# Side-chain substitutions in a minibinder against an archaeal protein

The target was the mannose-6-phosphate isomerase type II C-terminal domain-containing protein from unclassified Candidatus Bathyarchaeota, possibly a single domain of it.

Target sequence: MELTKTEKPWGHELLLGEWRGWRIKILHIAEGHRLSKQYHRAKVEYMFNLNDETWTFIQPFQVHRPAAREGDVTIVELSKGSDDDIVRLADDYGRIEAPAATYEIREDDSIQTSKEVPVHV

Starting binder sequence: MDDDDDDDDDDDKKDKSTEKIKRLVKEIIAAANERMVENDEGSFSSDEEYDLYEFMVERLSKA

Computed backbone of the complex, before any changes:
Amino acid sequence: MELTKTEKPWGHELLLGEWRGWRIKILHIAEGHRLSKQYHRAKVEYMFNLNDETWTFIQPFQVHRPAAREGDVTIVELSKGSDDDIVRLADDYGRIEAPAATYEIREDDSIQTSKEVPVHV
Amino acid sequence: MDDDDDDDDDDDKKDKSTEKIKRLVKEIIAAANERMVENDEGSFSSDEEYDLYEFMVERLSKA
Repeated sequence: MELTKTEKPWGHELLLGEWRGWRIKILHIAEGHRLSKQYHRAKVEYMFNLNDETWTFIQPFQVHRPAAREGDVTIVELSKGSDDDIVRLADDYGRIEAPAATYEIREDDSIQTSKEVPVHV
Repeated sequence: MDDDDDDDDDDDKKDKSTEKIKRLVKEIIAAANERMVENDEGSFSSDEEYDLYEFMVERLSKA
């Protein structure tokens, strides 16, 4: 069975499949690109950066923006929860809905820190 | 001649890639378990870990 590849403006995703409620993906981020600045309402993500073998745990409402500043970045994502509950706060590729673009994230969200590499554009 | 044989001798590269995949998947699952316990979300049972390991290795090896 072939992996499902989804082209993205920042690179691509390989969906390994869904296993007992877990969704398992490989994210490939091309050098100089980054994902949107985003959070999920219900999705929990465990992201393993293959370049430096570090883990990032992302809880619901936790803002994150994976990026490839120096060379391509490959991330293994294990997640549970919906894949269509994303809220984009900023995007280099014009994927922001107008209401989401006007939202500010409250600092009193349940999780306030994430291990993301911000890209200065 | 030098670095342009990326398709020709996949036999050795597949073996090395498979072993890297297996090692990586073990580390991913172990780390996910630790993170899940830290977040009070439980953990994979031994049977679930093995089943997930085989699932991920099989899917990645078919790429």

All structures and binding outcomes described here were predicted by computation, and none was measured.

## Helix 3 and the adjoining loops

The first variant carried E48Q. In helix 3 of the binder, Glu48 lay against target Trp19 and formed a salt bridge with target Arg20. Predicted target engagement was reduced relative to the reference, meaning the best design so far, here the starting binder. The variant had no reliable binding pose. Glutamine keeps the size of glutamate but lacks its charge, so loss of the salt bridge was the likely cause.

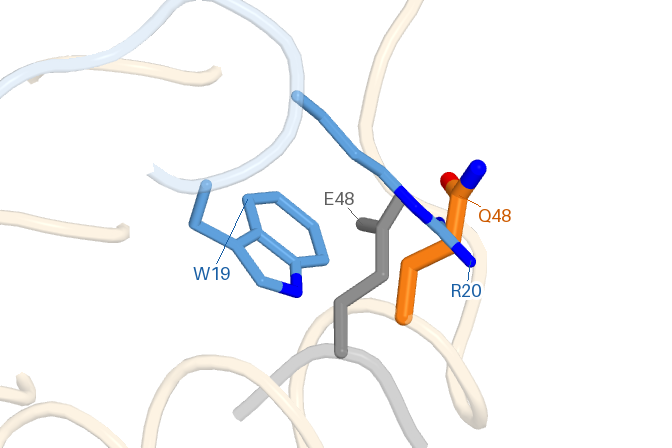
E48Q beside target Trp19 and Arg20, with the old side chain in gray, the new one in orange and target residues in blue. In every panel, a dashed line is a polar contact in that particular model; a bond that most other predictions lack is treated as absent in the text.

L52Y and L60A were made together in helix 3, where Leu52 touched target Trp19 and Leu60 touched target Leu16 and Ile26. Set against the reference, this variant was predicted to bind less well. Its position on the target was uncertain. Tyrosine may have crowded the interface, or alanine may have left a gap, but the pair could not distinguish these explanations.

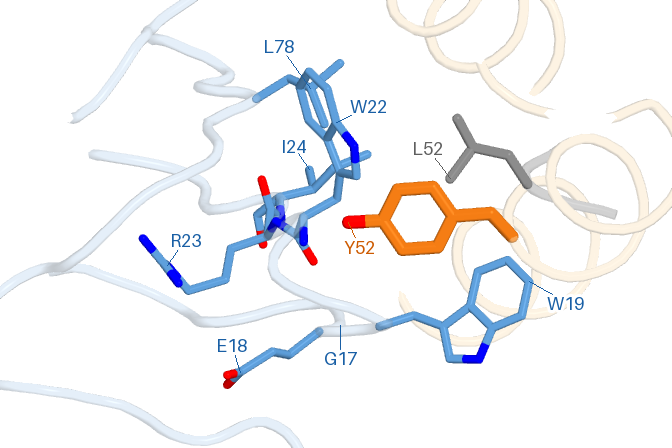
L52Y amid target residues including Trp19, Trp22 and Ile24.

K62L replaced a lysine at the end of helix 3 that only grazed target Met1. The substitution left predicted affinity about where it was, and it was not kept. Leu62 found no lasting partner, while small gains and losses in helix 2 appeared to cancel. A hydrophobic side chain presumably offers little unless it has a surface to bury itself against.

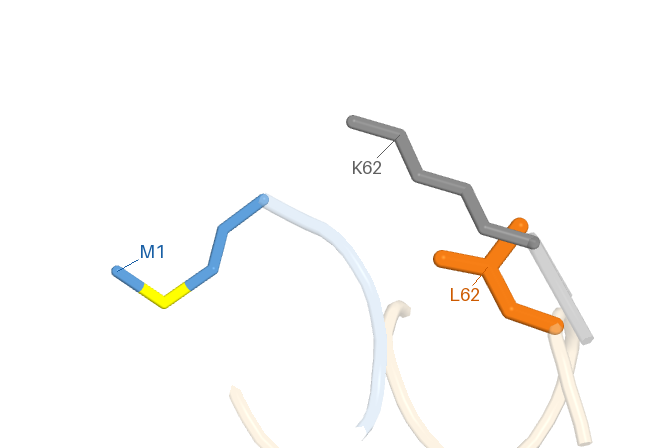
K62L near target Met1.

The next variant combined E41A, E48Q and A63I. Binder Glu41, in the loop between helices 2 and 3, brushed target Tyr46 and Phe57; Glu48 paired with target Arg20; and the terminal Ala63 rested on target Leu3. Modelled engagement fell below that of the reference. No dependable pose emerged. Because E48Q had been unfavorable alone, it could have accounted for the result, which said little about the other two substitutions.

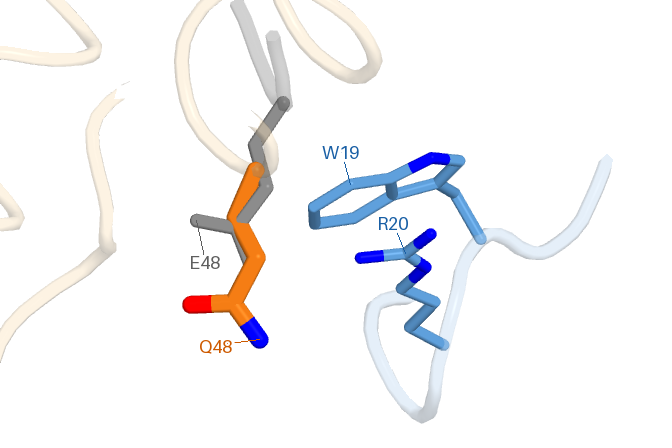
E48Q, one of this variant's substitutions, with target Trp19 and Arg20.

## The nonpolar faces of helices 2 and 3

I28V and N39V both lay in helix 2. Ile28 sat against target Phe48, Val76 and Leu78, and Asn39 against target Phe57. In comparison with the reference, predicted binding was inferior. The complex was too uncertain to yield new contacts. Valine reaches less far than isoleucine, lacks the amide of asparagine and is a poor helix former, so either substitution might have been responsible.

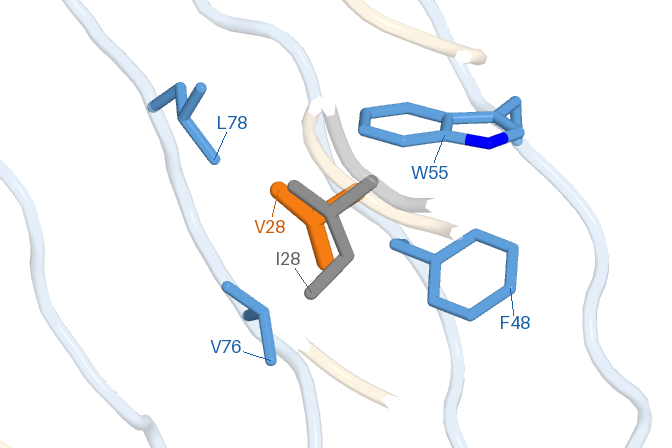
I28V, overlaid on the reference pose, with target Phe48, Trp55, Val76 and Leu78.

M56A shortened a helix 3 methionine that packed against target Ile24. The substitution weakened predicted affinity. The binder no longer settled convincingly in one place. Alanine suits a helix well, so the more likely fault was the loss of a long nonpolar side chain able to reach the target's sheet.

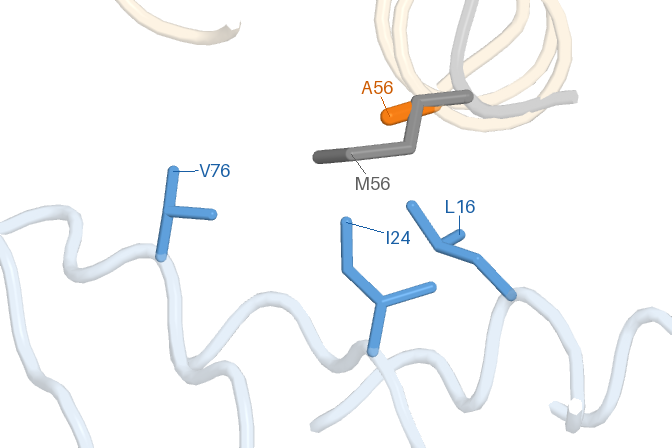
M56A facing target Leu16, Ile24 and Val76.

A32F, K62L and A63I were introduced together. Ala32 in helix 2 lay at the edge of contact with target Tyr46, Trp55 and Leu78, while Lys62 skimmed target Met1 and Ala63 touched target Leu3. Predicted engagement improved, and this variant became the reference.

Phe32 packed against target Trp22, Tyr46, Trp55 and Leu78. Leu62 now reached target Leu3, and Ile63 touched both Leu3 and Leu14, although binder Met36, Phe44 and Asp51 each gave up some packing. The aromatic ring plausibly filled a hollow that alanine had left open, while the terminal pair covered a second hydrophobic patch. K62L alone had made little difference, but no single substitution could be credited with the gain.

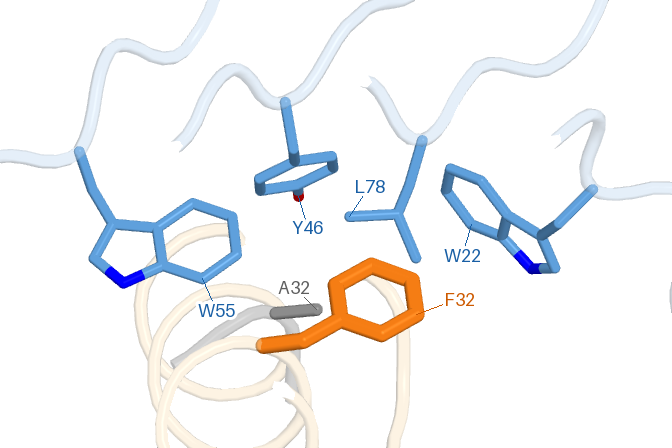
A32F among target Trp22, Tyr46, Trp55 and Leu78.

L60S placed a small polar residue in helix 3, where Leu60 packed against target Leu16. The variant's computed binding was indistinguishable from that of the reference, which was retained. Ser60 hardly reached Leu16, suggesting that leucine's contact was dispensable in this design. That cast some suspicion on L52Y in the earlier pair, although both the background and the replacement at position 60 differed.

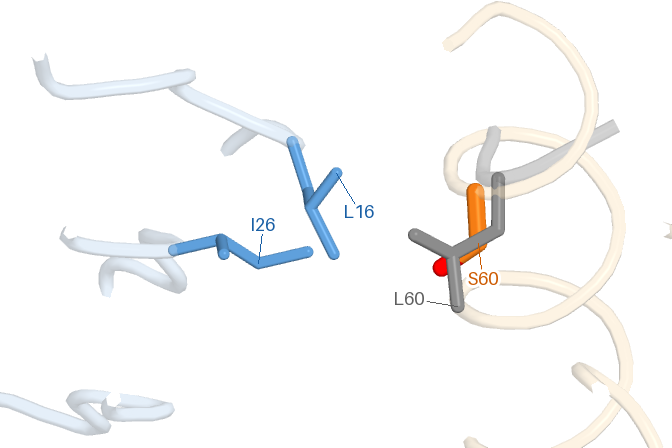
L60S near target Leu16 and Ile26.

## The connecting loop and its flanking helices

E48K reversed the charge of binder Glu48, which now packed against target Trp19 and Arg20 and still formed the salt bridge. Predicted affinity was greatly weakened. No trustworthy pose was obtained. Lysine would put a positive charge beside Arg20, exchanging attraction for repulsion. Taken with the milder penalty for neutral glutamine, this pointed to a need for negative charge at position 48.

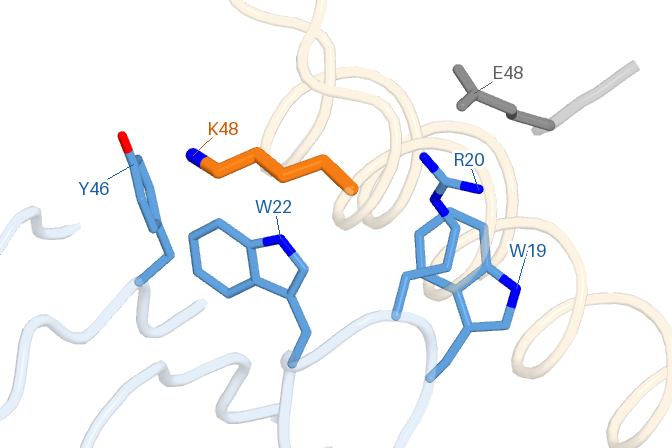
E48K, overlaid on the reference pose, with target Trp19, Arg20, Trp22 and Tyr46.

F44L and R59Q formed the next variant. Phe44 in the binder's loop touched target Trp19. Arg59 in helix 3 lay against target Leu3 and Leu16 and donated a hydrogen bond to the Leu16 backbone. Modelled engagement rose above that of the reference, and both substitutions were carried forward.

The binder shifted on the target. Leu44 kept the Trp19 contact, whereas Gln59 lost the hydrogen bond and only skirted its neighbors. Binder Lys20 gained a salt bridge to target Glu53, and binder Phe32 traded target Tyr46 for Trp19. The local contacts did not explain the gain; the smaller side chains may have allowed a better overall fit.

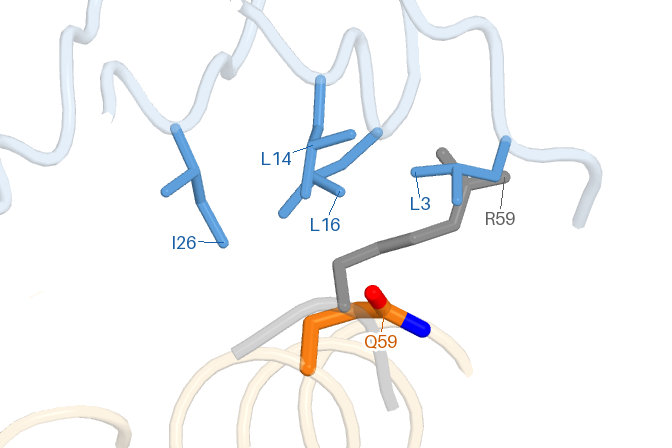
R59Q with target Leu3, Leu14, Leu16 and Ile26, the earlier binder overlaid on the new pose.

R23M and I28F altered helix 2. Binder Arg23 made marginal contact with target Glu53, and Ile28 fitted against target Phe48, Trp55 and Val76. Set against the reference, the variant showed far inferior predicted binding. Met23 had no steady partner. Phe28 reached target Tyr46 and Leu78 but left Val76, and binder Arg35 and Met36 lost target Trp22. The larger ring may have displaced the helix, although removing a positive charge near Glu53 could also have contributed.

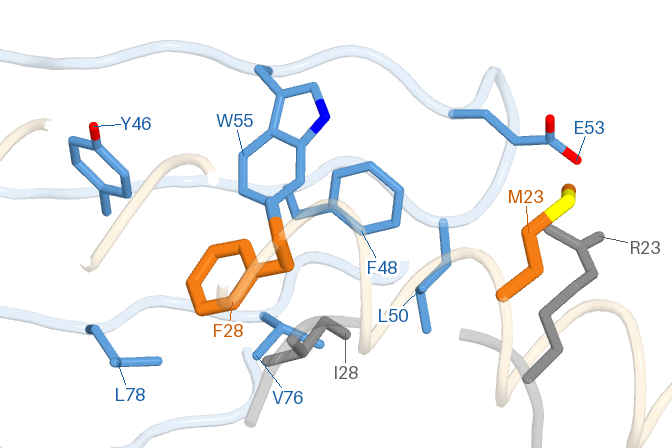
I28F and R23M with target residues including Tyr46, Phe48, Glu53 and Trp55.

F32W was paired with L44I. Binder Phe32 then touched target Trp19, Trp22, Arg23, Ile24 and Leu78, and Leu44 touched target Trp19. The pair lowered predicted affinity. Trp32 gained no partner and lost target Arg23, while Ile44 made no sustained contact. Binder Glu41 approached target Lys80, but packing by binder Asn39 and Leu52 diminished. Either the bulkier ring or the altered branching in the loop could have spoiled the fit.

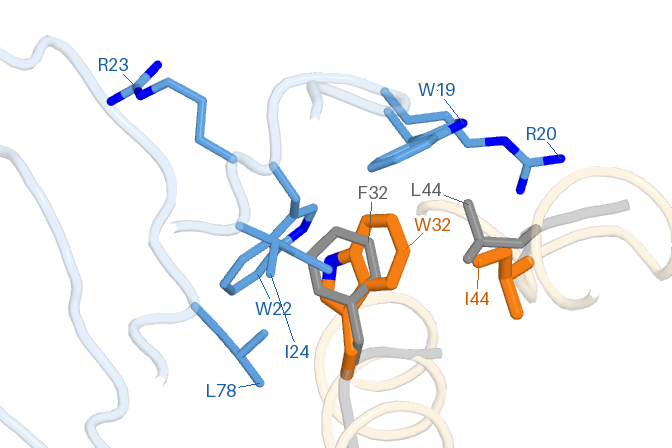
F32W and L44I with target residues including Trp19, Trp22, Ile24 and Leu78.

M36L changed a helix 2 residue that lay against target Arg20 and Trp22. Predicted engagement was comparable to that of the reference, and methionine was retained. Leu36 kept both partners. A new backbone hydrogen bond from binder Gly42 to target Arg20 came with small packing losses elsewhere. Either nonpolar side chain seemed adequate here.

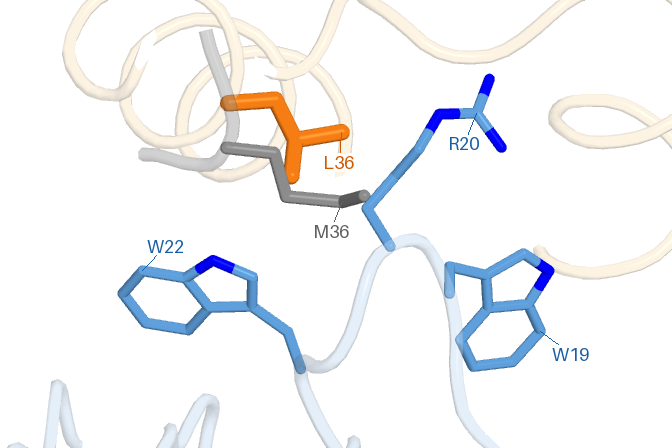
M36L beside target Trp19, Arg20 and Trp22.

## Helix 2 against the target's aromatic residues

A31G removed the methyl group with which binder Ala31 touched target Trp55. The variant's computed binding was superior to that of the reference, which it replaced. Gly31 scarcely contacted Trp55, but the pose shifted and neighboring Phe32 regained target Tyr46 and Trp55. This occurred despite loss of the salt bridge between binder Lys20 and target Glu53. Glycine usually destabilizes a helix, but here it may have made room for better seating of the adjacent ring.

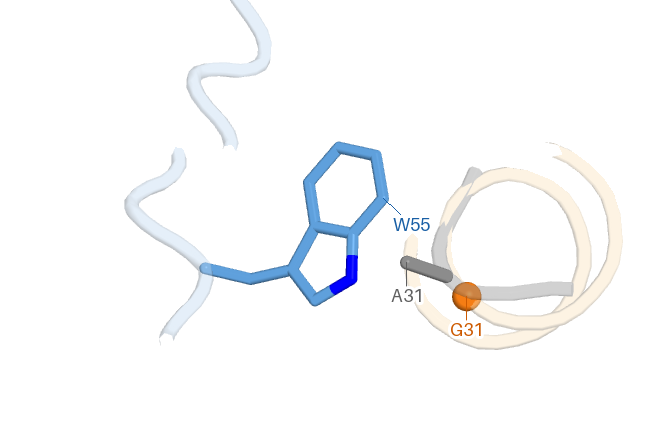
A31G next to target Trp55, with the earlier binder overlaid on the new pose.

N39Q lengthened binder Asn39, which rested on target Phe57, by one methylene group. The substitution sharply weakened predicted affinity. Gln39 touched target Trp22 and formed a hydrogen bond with Tyr46, but the binder moved: its Phe32 lost target Tyr46 and Trp55, and its Arg35 also lost Trp55. The new hydrogen bond apparently came at the cost of more valuable aromatic packing.

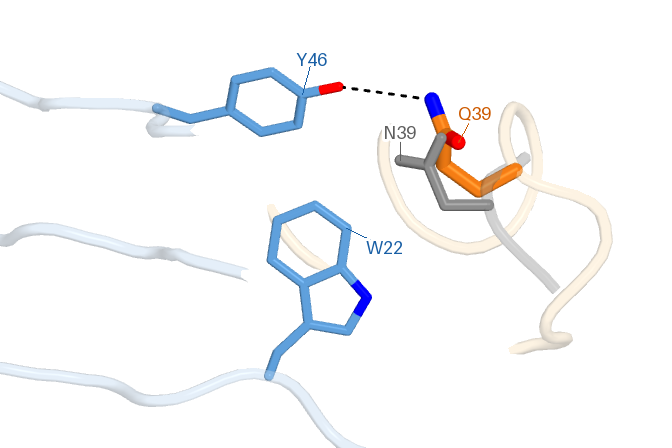
N39Q with target Trp22 and Tyr46, the earlier binder overlaid on the new pose.

## Contacts around target Leu16 and Glu53

L60M replaced the helix 3 leucine, which in this pose touched target Leu16 and Ile26. Modelled engagement improved, and the variant became the reference. Met60 retained only the Leu16 contact, and binder Glu48 packed less against target Arg20, so the contacts offered no clear explanation. A flexible chain may have fitted more easily than branched leucine. Since serine had been tolerated earlier, greater burial alone was an unlikely reason.

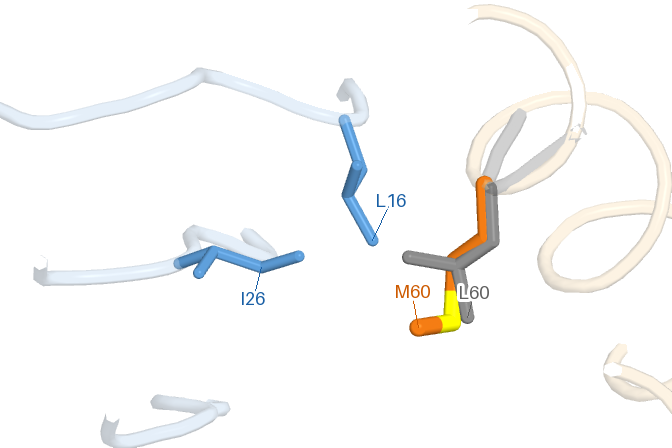
L60M near target Leu16 and Ile26.

E27K reversed a charge in helix 2, where Glu27 touched target Phe48 and lay near the like-charged target Glu53. Compared with the reference, predicted binding was essentially the same, and the substitution was not adopted. Lys27 kept the Phe48 contact and formed a salt bridge with Glu53. Such pairs often contribute little when exposed to water, which may explain the contrast with position 48.

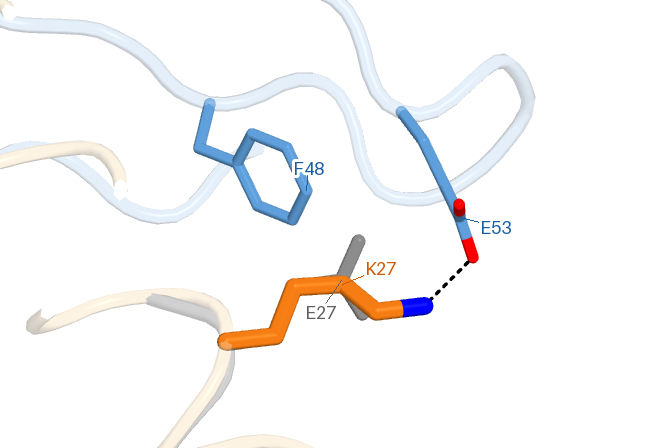
E27K with target Phe48 and Glu53.

F55W and L62V were combined in helix 3. Binder Phe55 lay across target Leu16, Gly17, Trp19 and Ile24, while Leu62 touched target Leu3. Predicted affinity dropped steeply. The binder's Trp55 kept the old partners and added target Glu18, but Val62 moved to target Glu2. Binder Gln59 lost target Leu3, and binder Ile63 lost target Leu14. The larger ring may have levered the helix away, or valine may have been too short to hold its end in place.

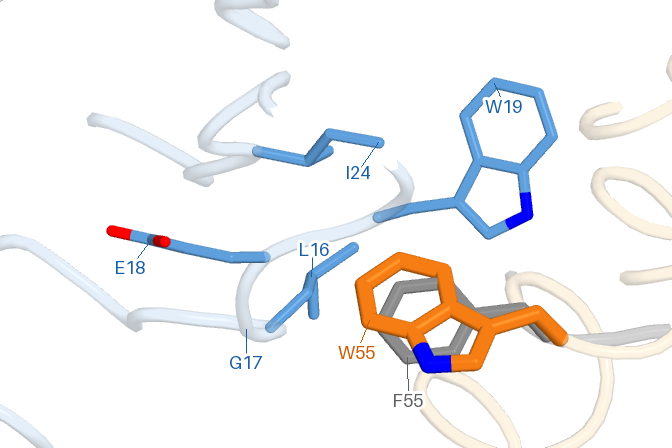
F55W over target Leu16, Gly17, Glu18, Trp19 and Ile24.

## The interface as a whole

The best design was the reference established by L60M, carrying A31G, A32F, F44L, R59Q, L60M, K62L and A63I. It was predicted to bind far better than the starting binder, with a confidently modelled interface.

Final binder sequence: MDDDDDDDDDDDKKDKSTEKIKRLVKEIIAGFNERMVENDEGSLSSDEEYDLYEFMVEQMSLI

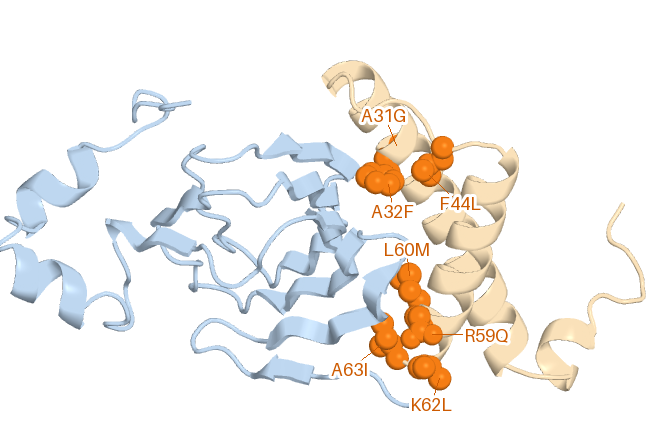
The final complex, with the target in pale blue, the binder in pale orange and side chains that differ from the start as orange spheres.

The predictions favored two helices laid closely against the target's hydrophobic sheet. In helix 2, they favored Ile28 against target Phe48, Trp55 and Val76, and Phe32 among target Trp22, Tyr46, Trp55 and Leu78. Glycine was preferred to alanine at binder position 31, and asparagine to glutamine at 39, while 36 accepted methionine or leucine.

Around target Trp19 and Arg20, the clearest predicted need was an acidic residue at binder position 48, accompanied by Leu44, Asp51 and Leu52. Further along helix 3, the favored design placed Phe55 over target Gly17, a long nonpolar Met56 on target Ile24, and Gln59 and Met60 on target Leu16. Its Leu62 and Ile63 covered the patch formed by target Leu3 and Leu14.

The predictions argued against neutralizing or reversing the charge of binder Glu48, cutting Met56 back to alanine, or lengthening Asn39. They also disfavored variants with larger aromatic rings at binder positions 28, 32, 52 and 55, although each was tested only alongside another substitution. An added hydrogen bond or salt bridge did not by itself improve predicted binding; the favored designs were those whose side chains appeared to let both helices sit well at once.